A nanobody against a cyanobacterial anti-sigma factor antagonist

Target, an anti-sigma factor antagonist from Cyanobacteriota: MMSTQEFQLILLQPPERLDENGGSALETQLARLLPQKQALWVIDLAQVDFMDSAGLVSLVSGLKSARQIGCRLVLCNVQASVRLVLELTQLDSVFEIFDSL

Starting nanobody, numbered sequentially along the chain: QVQLQESGGGLEQPGGSLRLSCATSGVNDNIEKLGWYRQAPGKQRELVATFNSDGTTEYADFVEGRFTISRDNAKNTVYLQMNGLRPEDTAVYYCHAQERDPSDSWGIIYWGQGTQVTVSS

Predicted starting complex, target first:
């Protein structure tokens, strides 16, 4: 083996809406990951077509948690409506965003 | 929590064989799928083989009986025996675990770091 990936990839695929309920559900799932070190957290937003300020706060909280334990958090498959919210709040420059896995 | 570590990849000739191993820890009754995916350059990750929670196994059509998934629960290890290797099997092979979360329709998915399999043309 000449090279391997550096860390385990952990994928979260929240459904439909990142609002108060969806954000809370995401935070609950992320809290279960906190003992795991040296992992890449991927939030796959392919199913998410709506995000409000509560959902945004949850994403930012997740990013902060990942950084505290040395993990990267990245977003992928970001739909236009969610991308607009990230751009308007200038958080598109804070998150690592990829088109796909 | 769930940890997955693959090993056993390498370079082989067409028609050759490799056995991949995935050391697991933290796998519990909430895991609904445990198995192998692969990703060739420029392609998306695709299922190769998996155990389901009911004890059944699934194989992708392209496997065509050449690969066999197995597990040794005493060693917490899942294996993929790959026979009849073809150049098209060249990819990074990932150990994969998917949780069932009864409180919503989505669970956490875990991918190991991957192990490279290269079959010369």
């Amino acid at each position: 083996m000449m090279s391997t990936q550096e860390f385990q990839l952990i994928l979260l695929q929240p459904p439909e809406r990142l609002d108060e309920n969806g954000g809370s559900a995401l935070e609950t799932q992320l809290a279960r990951l906190l003992p795991q070190k040296q992992a890449l957290w991927v939030i796959d937003l392919a199913q998410v077509d709506f995000m409000d300020s509560a959902g945004l706060v949850s994403l930012v909280s997740g990013l902060k948690s990942a950084r505290q334990i040395g993990c990267r958090l990245v977003l992928c498959n970001v739909q236009a409506s969610v991308r607009l919210v990230l751009e308007l709040t200038q958080l598109d420059s804070v998150f690592e965003i990829f088109d796909s896995l | 929590q769930v940890q997955l570590q693959e090993s056993g990849g390498g370079l082989e000739q067409p028609g050759g064989s490799l056995r991949l191993s995935c050391a697991t820890s933290g796998v519990n009754d909430n895991i609904e799928k445990l198995g192998w995916y692969r990703q060739a350059p420029g392609k998306q990750r695709e299922l190769v083989a998996t155990f389901n929670s009911d004890g059944t196994t699934e194989y992708a059509d392209f496997v065509e009986g050449r690969f066999t998934i197995s597990r040794d629960n005493a060693k917490n290890t899942v294996y993929l025996q790959m026979n009849g290797l073809r150049p098209e099997d060249t990819a990074v092979y990932y150990c994969h675990a998917q949780e069932r979360d009864p409180s919503d329709s989505w669970g956490i998915i875990y991918w190991g770091q991957g192990t490279q399999v290269t079959v010369s043309s």

All structures and binding effects described here were computed, and none was measured.

1. The first step was I109T/Y110R, in the binder's CDR3. I109 had touched target L11 and hydrogen-bonded with it backbone to backbone, while Y110 lay against target I10. For predicted binding, the pair was beneficial, and the variant became the parent. Both new residues kept those contacts, and the salt bridge to target R32 passed from binder E99 to D104. The contacts offered no clear reason for the gain.

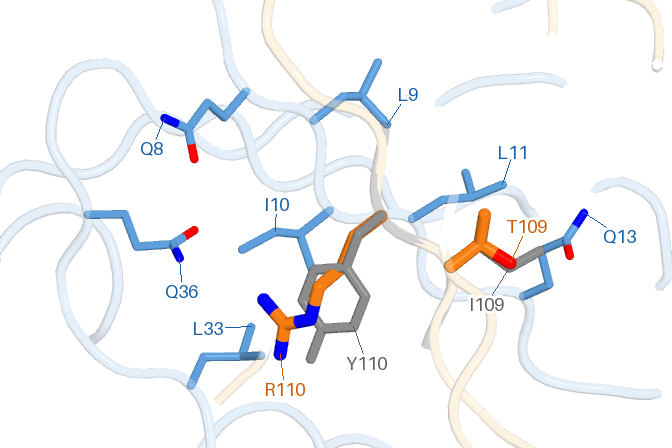
I109T/Y110R beside target I10 and L11, with old side chains in gray, new ones in orange and target residues in blue. Dashes in these pictures mark polar contacts in a single prediction; the discussion ignores those that don't recur across predictions.

2. S105G/T109Q changed a CDR3 serine with no lasting target contact and the threonine on target L11. Against the parent, it was predicted to leave a poorer binder. G105 grazed target Q13 and P15, and Q109 kept the threonine's contacts. The cost may have arisen elsewhere, since binder Q1 left target L34 and the salt bridge from binder D104 broke.

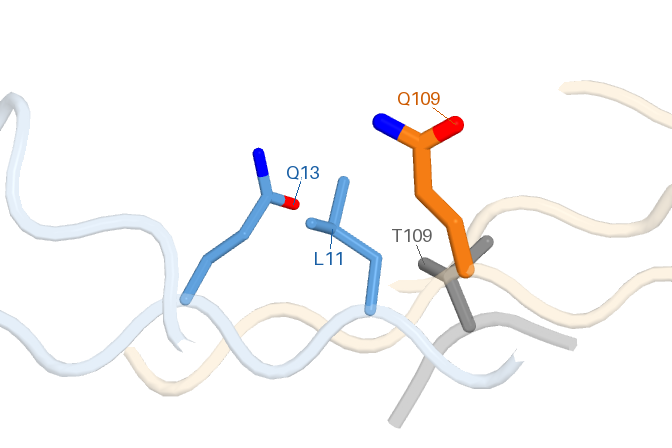
T109Q with target L11 and Q13.

3. P102S/W106I replaced a CDR3 proline that stood clear of the target and a tryptophan that covered target L12, Q13, P14, P15, L26 and Q29. Modelled binding was far worse than the parent's. S102 found no steady partner, and I106 covered only L12, P14 and P15, though its backbone bond to Q29 survived. The pose shifted, perhaps because the smaller side chain filled this patch poorly in this setting.

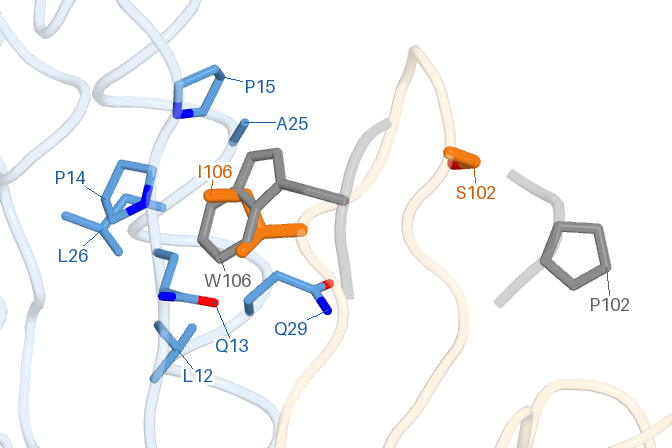
P102S/W106I with target L12, P14, P15, L26 and Q29.

4. W106I/T109Q altered the same broadly engaged tryptophan and the threonine on target L11. The combination was predicted to harm binding. I106 reached target L12, P14, P15, A25 and L26, and Q109 added a hydrogen bond to target Q13. As in steps 2 and 3, the binder lost contact with target L34 and its D104 salt bridge, which may have outweighed the additions.

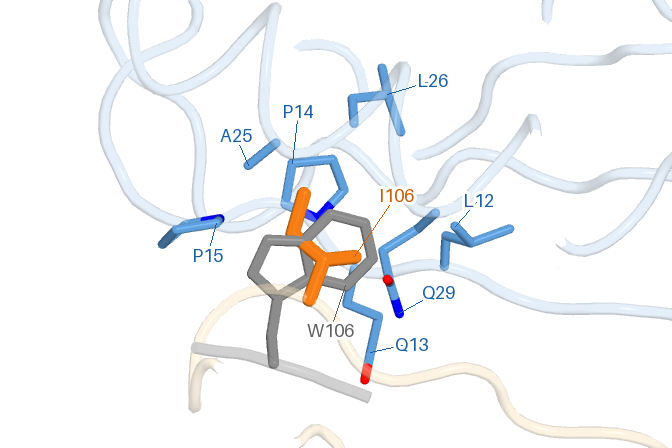
W106I among target L12, P14, P15, A25 and L26.

5. T109Q/R110I changed the residues resting on target L11 and I10, respectively. It was predicted to yield a better binder and was carried forward. Q109 held its backbone pairing, while I110 met target Q8 in a shifted pose. Near the binder's N-terminus, V2 gained contact with target L33 and hydrogen bonds to Q8 and L34. Trading a long, charged arginine for a compact hydrophobe may have let this segment settle, although neither substitution was tested alone.

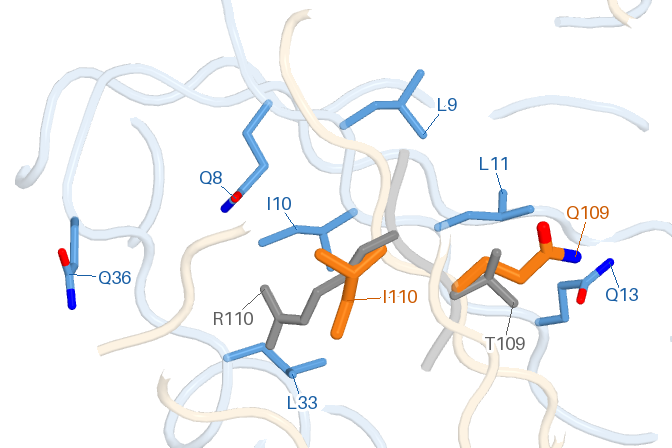
T109Q/R110I with target Q8, I10, L11 and L33.

6. I108L/Q109F replaced a CDR3 isoleucine lodged among target L12, Q29 and L33, and the glutamine on target L11. Computed binding fell below the parent's. L108 kept L12 and L33 but missed Q29, and F109 spread over L11 and Q13. Binder V2 lost its hydrogen bonds to target Q8, L34 and Q36, a plausible source of the decline.

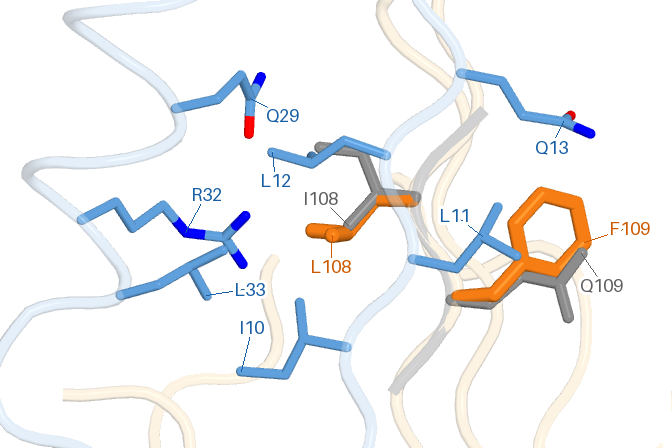
I108L/Q109F with target L11, L12, Q13, Q29 and L33.

7. G107L/I108T changed a CDR3 glycine whose backbone paired with target Q13, along with the isoleucine among target L12, Q29 and L33. For predicted binding, this was very harmful. L107 kept the pairing and leaned on Q13, but T108 touched only L12, and binder V2 came away from target L33, L34 and Q36. A small, polar threonine probably suited the space between the target's leucines poorly.

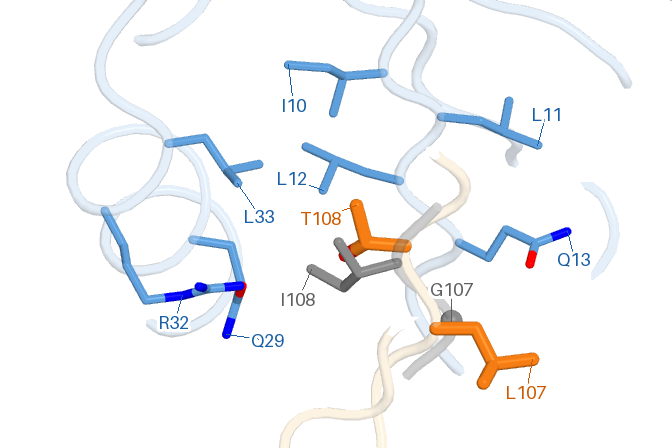
G107L/I108T with target L12, Q13, Q29 and L33.

8. G107Q/Q109H altered the residues paired with the backbones of target Q13 and L11. It was predicted to leave a much poorer binder than the parent. Both pairings survived, Q107 rested against target Q13, and H109 hydrogen-bonded to it. These additions apparently failed to offset the renewed withdrawal of binder V2 from target L33, L34 and Q36.

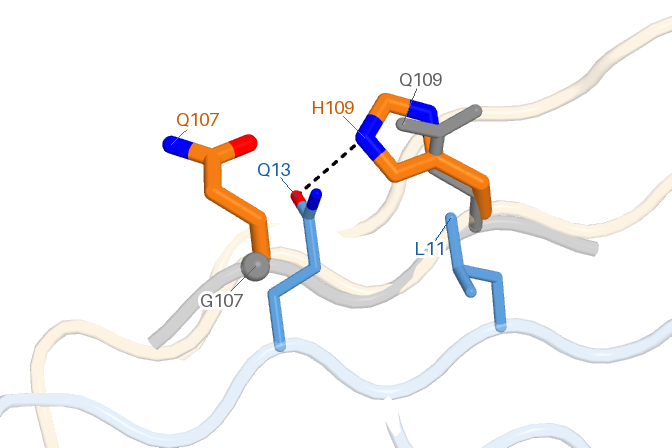
G107Q/Q109H beside target L11 and Q13.

9. G107D/I110P replaced the glycine paired with target Q13 and the isoleucine against target Q8. Expected binding was far worse than the parent's. The binder could not be placed reliably, so no new contacts could be assigned. Proline restricts the backbone and lacks an amide hydrogen, and it may have distorted the stretch running along the target's strand.

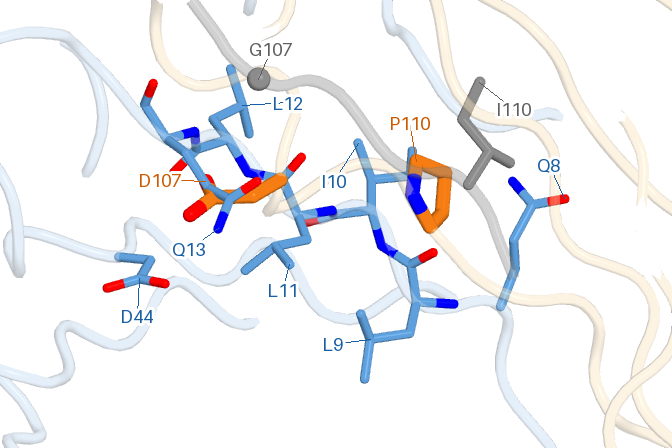
G107D/I110P laid onto the parent's pose, with target Q8 through Q13.

10. S105G/W106I changed a serine that brushed target Q13, P15 and Q47, and the tryptophan, which now covered target L12, P14, P15, A25, L26 and Q29. The pair was predicted to benefit binding and gave the new parent. G105 stayed marginal, I106 nestled against L12, P14, A25 and L26, and binder D104 gained contact with A25 and a hydrogen bond to Q29. Both substitutions had appeared in losing pairs on an earlier parent. Glycine's flexibility may have helped seat the isoleucine, or the changed parent may have mattered.

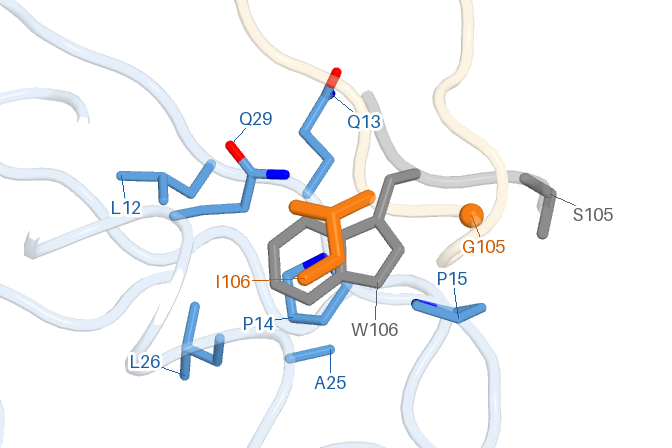
S105G/W106I with target L12, P14, A25, L26 and Q29.

11. G105W/G107S replaced two glycines, one skimming target Q13 and P15 and the other paired with target Q13. It was predicted to give a poorer binder than the parent. W105 lay on P15 and S107 added a hydrogen bond to Q13, while binder D104 lost target A25. The loop may have needed some of the flexibility it gave up.

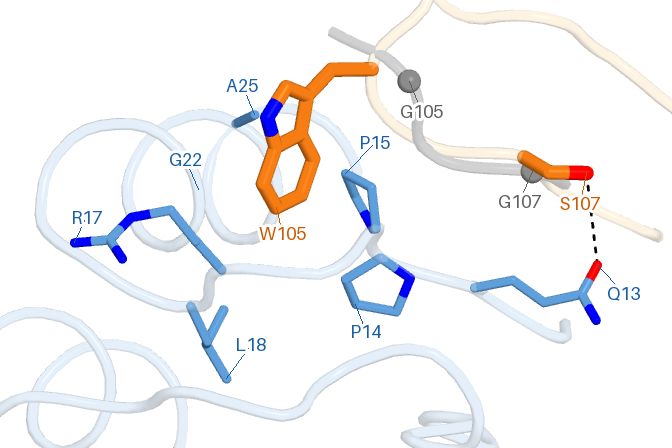
G105W/G107S near target Q13, P15 and A25.

12. Q109S/I110Y changed the glutamine on target L11 and an isoleucine now only lightly touching target L9, I10 and L33. Modelled binding was on par with that of the parent, which was retained. S109 kept only the backbone bond, and Y110 rested on target I10. New contacts with target Q29 and L101 may have balanced those the N-terminus lost with target L33 and L34.

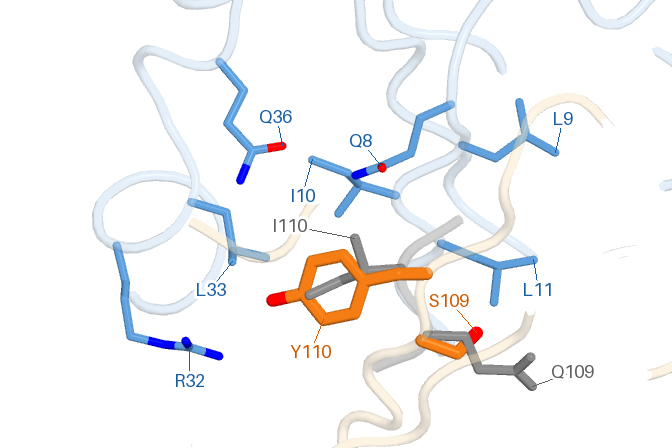
Q109S/I110Y with target I10, L11 and L33.

13. D104K/I110V replaced the CDR3 aspartate that touched target A25 and hydrogen-bonded to Q29, and the isoleucine near target L9, I10 and L33. For predicted binding, the pair was harmful. K104 merely grazed target P15, while V110 met target Q8. Losing the aspartate's hold on the helix was a likely cause, though the valine's share could not be separated.

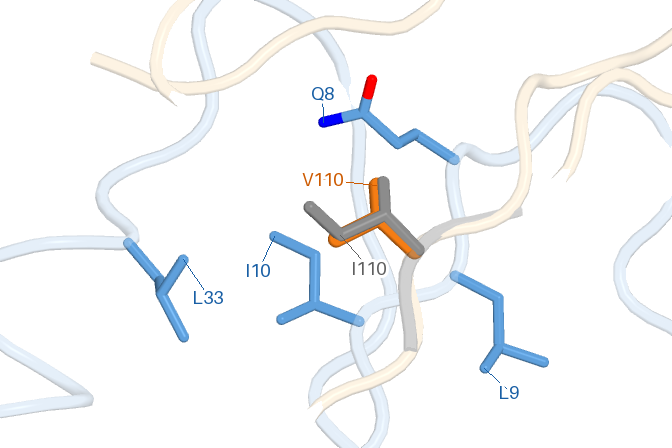
I110V with target Q8, L9, I10 and L33.

14. N28V/G107D altered a CDR1 asparagine at the fringe of target R32 and the glycine paired with target Q13. It was predicted to leave binding essentially unchanged, and the parent stood. V28 remained peripheral and D107 kept the backbone bond. Glycine therefore seemed dispensable at 107, which pointed to proline as the main liability in step 9.

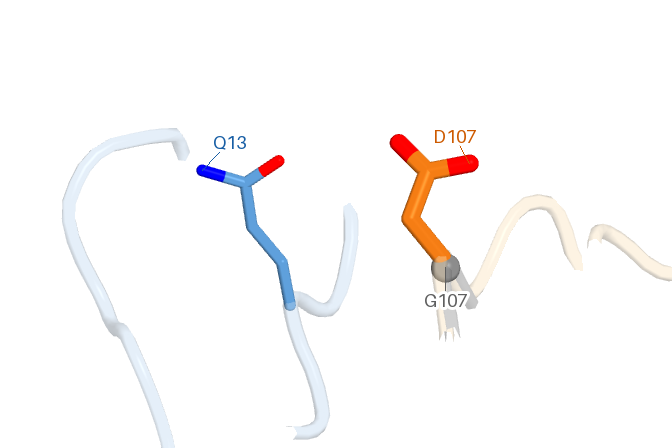
G107D beside target Q13.

15. Q98I/I108T changed a CDR3 glutamine with no persistent target contact and the isoleucine between target L12 and L33. Computed binding was far below the parent's. The binder adopted a different pose, with I98 brushing target E27 and T108 hydrogen-bonding to target K64. Together with step 7, this suggested that a hydrophobic residue at 108 helped hold the original site.

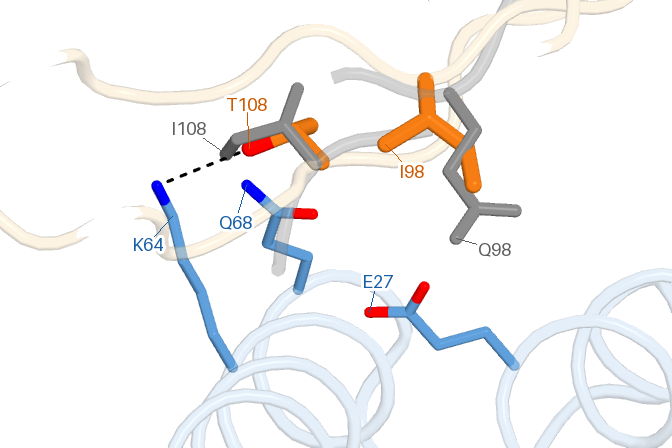
Q98I/I108T with target E27, K64 and Q68, the parent laid onto the new pose.

16. Q109T/I110E replaced the glutamine on target L11 and the isoleucine bordering target L9, I10 and L33. The predicted harm to binding was large. T109 kept the glutamine's contacts and E110 lay against I10, but the pose shifted and the N-terminus lost contacts with target Q8, L33 and L34. A carboxylate was probably unwelcome in these largely nonpolar surroundings.

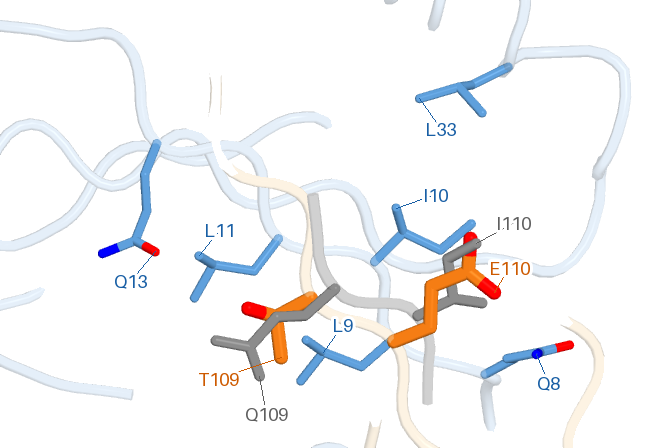
Q109T/I110E with target Q8, I10, L11 and L33.

17. G105V/I110Y changed the glycine near target Q13 and P15, and the isoleucine near target L9, I10 and L33. Against the parent, it was predicted to leave a much poorer binder. V105 met target Q29, Y110 met target I10, and the N-terminus lost contacts with target L33 and L34. Because tyrosine had been tolerated in step 12 with similar losses, the branched valine was the likelier cause, perhaps by constraining the loop.

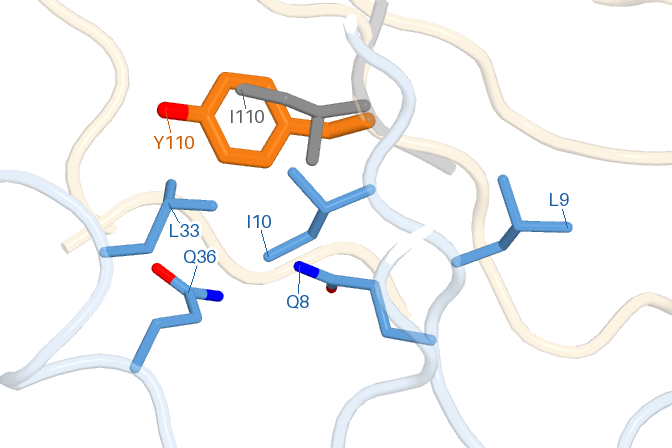
I110Y with target Q8, I10, L33 and Q36.

The best design was the product of step 10, carrying S105G/W106I/I109Q/Y110I relative to the start. It was predicted to bind far better than the starting nanobody, and its interface was modelled with confidence.

Final sequence: QVQLQESGGGLEQPGGSLRLSCATSGVNDNIEKLGWYRQAPGKQRELVATFNSDGTTEYADFVEGRFTISRDNAKNTVYLQMNGLRPEDTAVYYCHAQERDPSDGIGIQIWGQGTQVTVSS

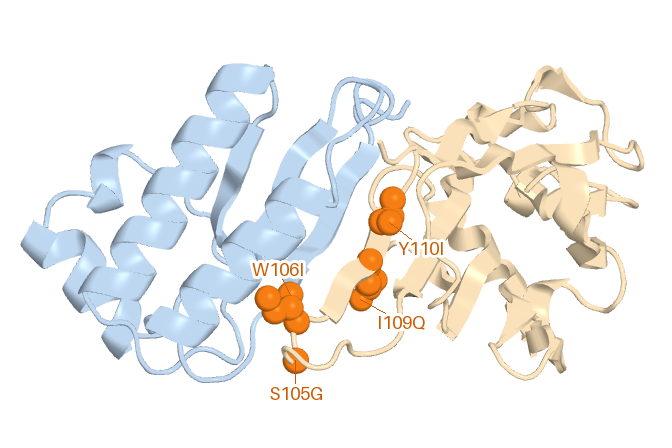
The final complex, with the target in pale blue, the binder in pale orange and side chains that differ from the start as orange spheres.

The predictions favored a binder that ran alongside the target's strand, with the backbones of binder G107, Q109 and W111 paired to target Q13, L11 and L9. Hydrophobic side chains filled the space between strand and helix: binder I106 against target L12, P14, A25 and L26, and binder I108 against target L12 and L33. Isoleucine at 106 was favored only in company with glycine at 105. Position 109 kept its backbone bond with every side chain tried, and the best design combined glutamine there with isoleucine at 110. Around this core, binder D104 bonded to target Q29, binder E99 formed a salt bridge with target R32, and framework Q113 lay along target Q5 through Q8. The binder's N-terminus, especially V2, held target Q8, L33, L34 and Q36.

Since all substitutions came in pairs, the individual liabilities remained inferences. The predictions disfavored threonine at 108, proline or glutamate at 110, lysine at 104, and bulky or branched residues at 105. Extra side-chain contacts with target Q13 never accompanied a predicted gain, and loosening the N-terminus often accompanied a loss.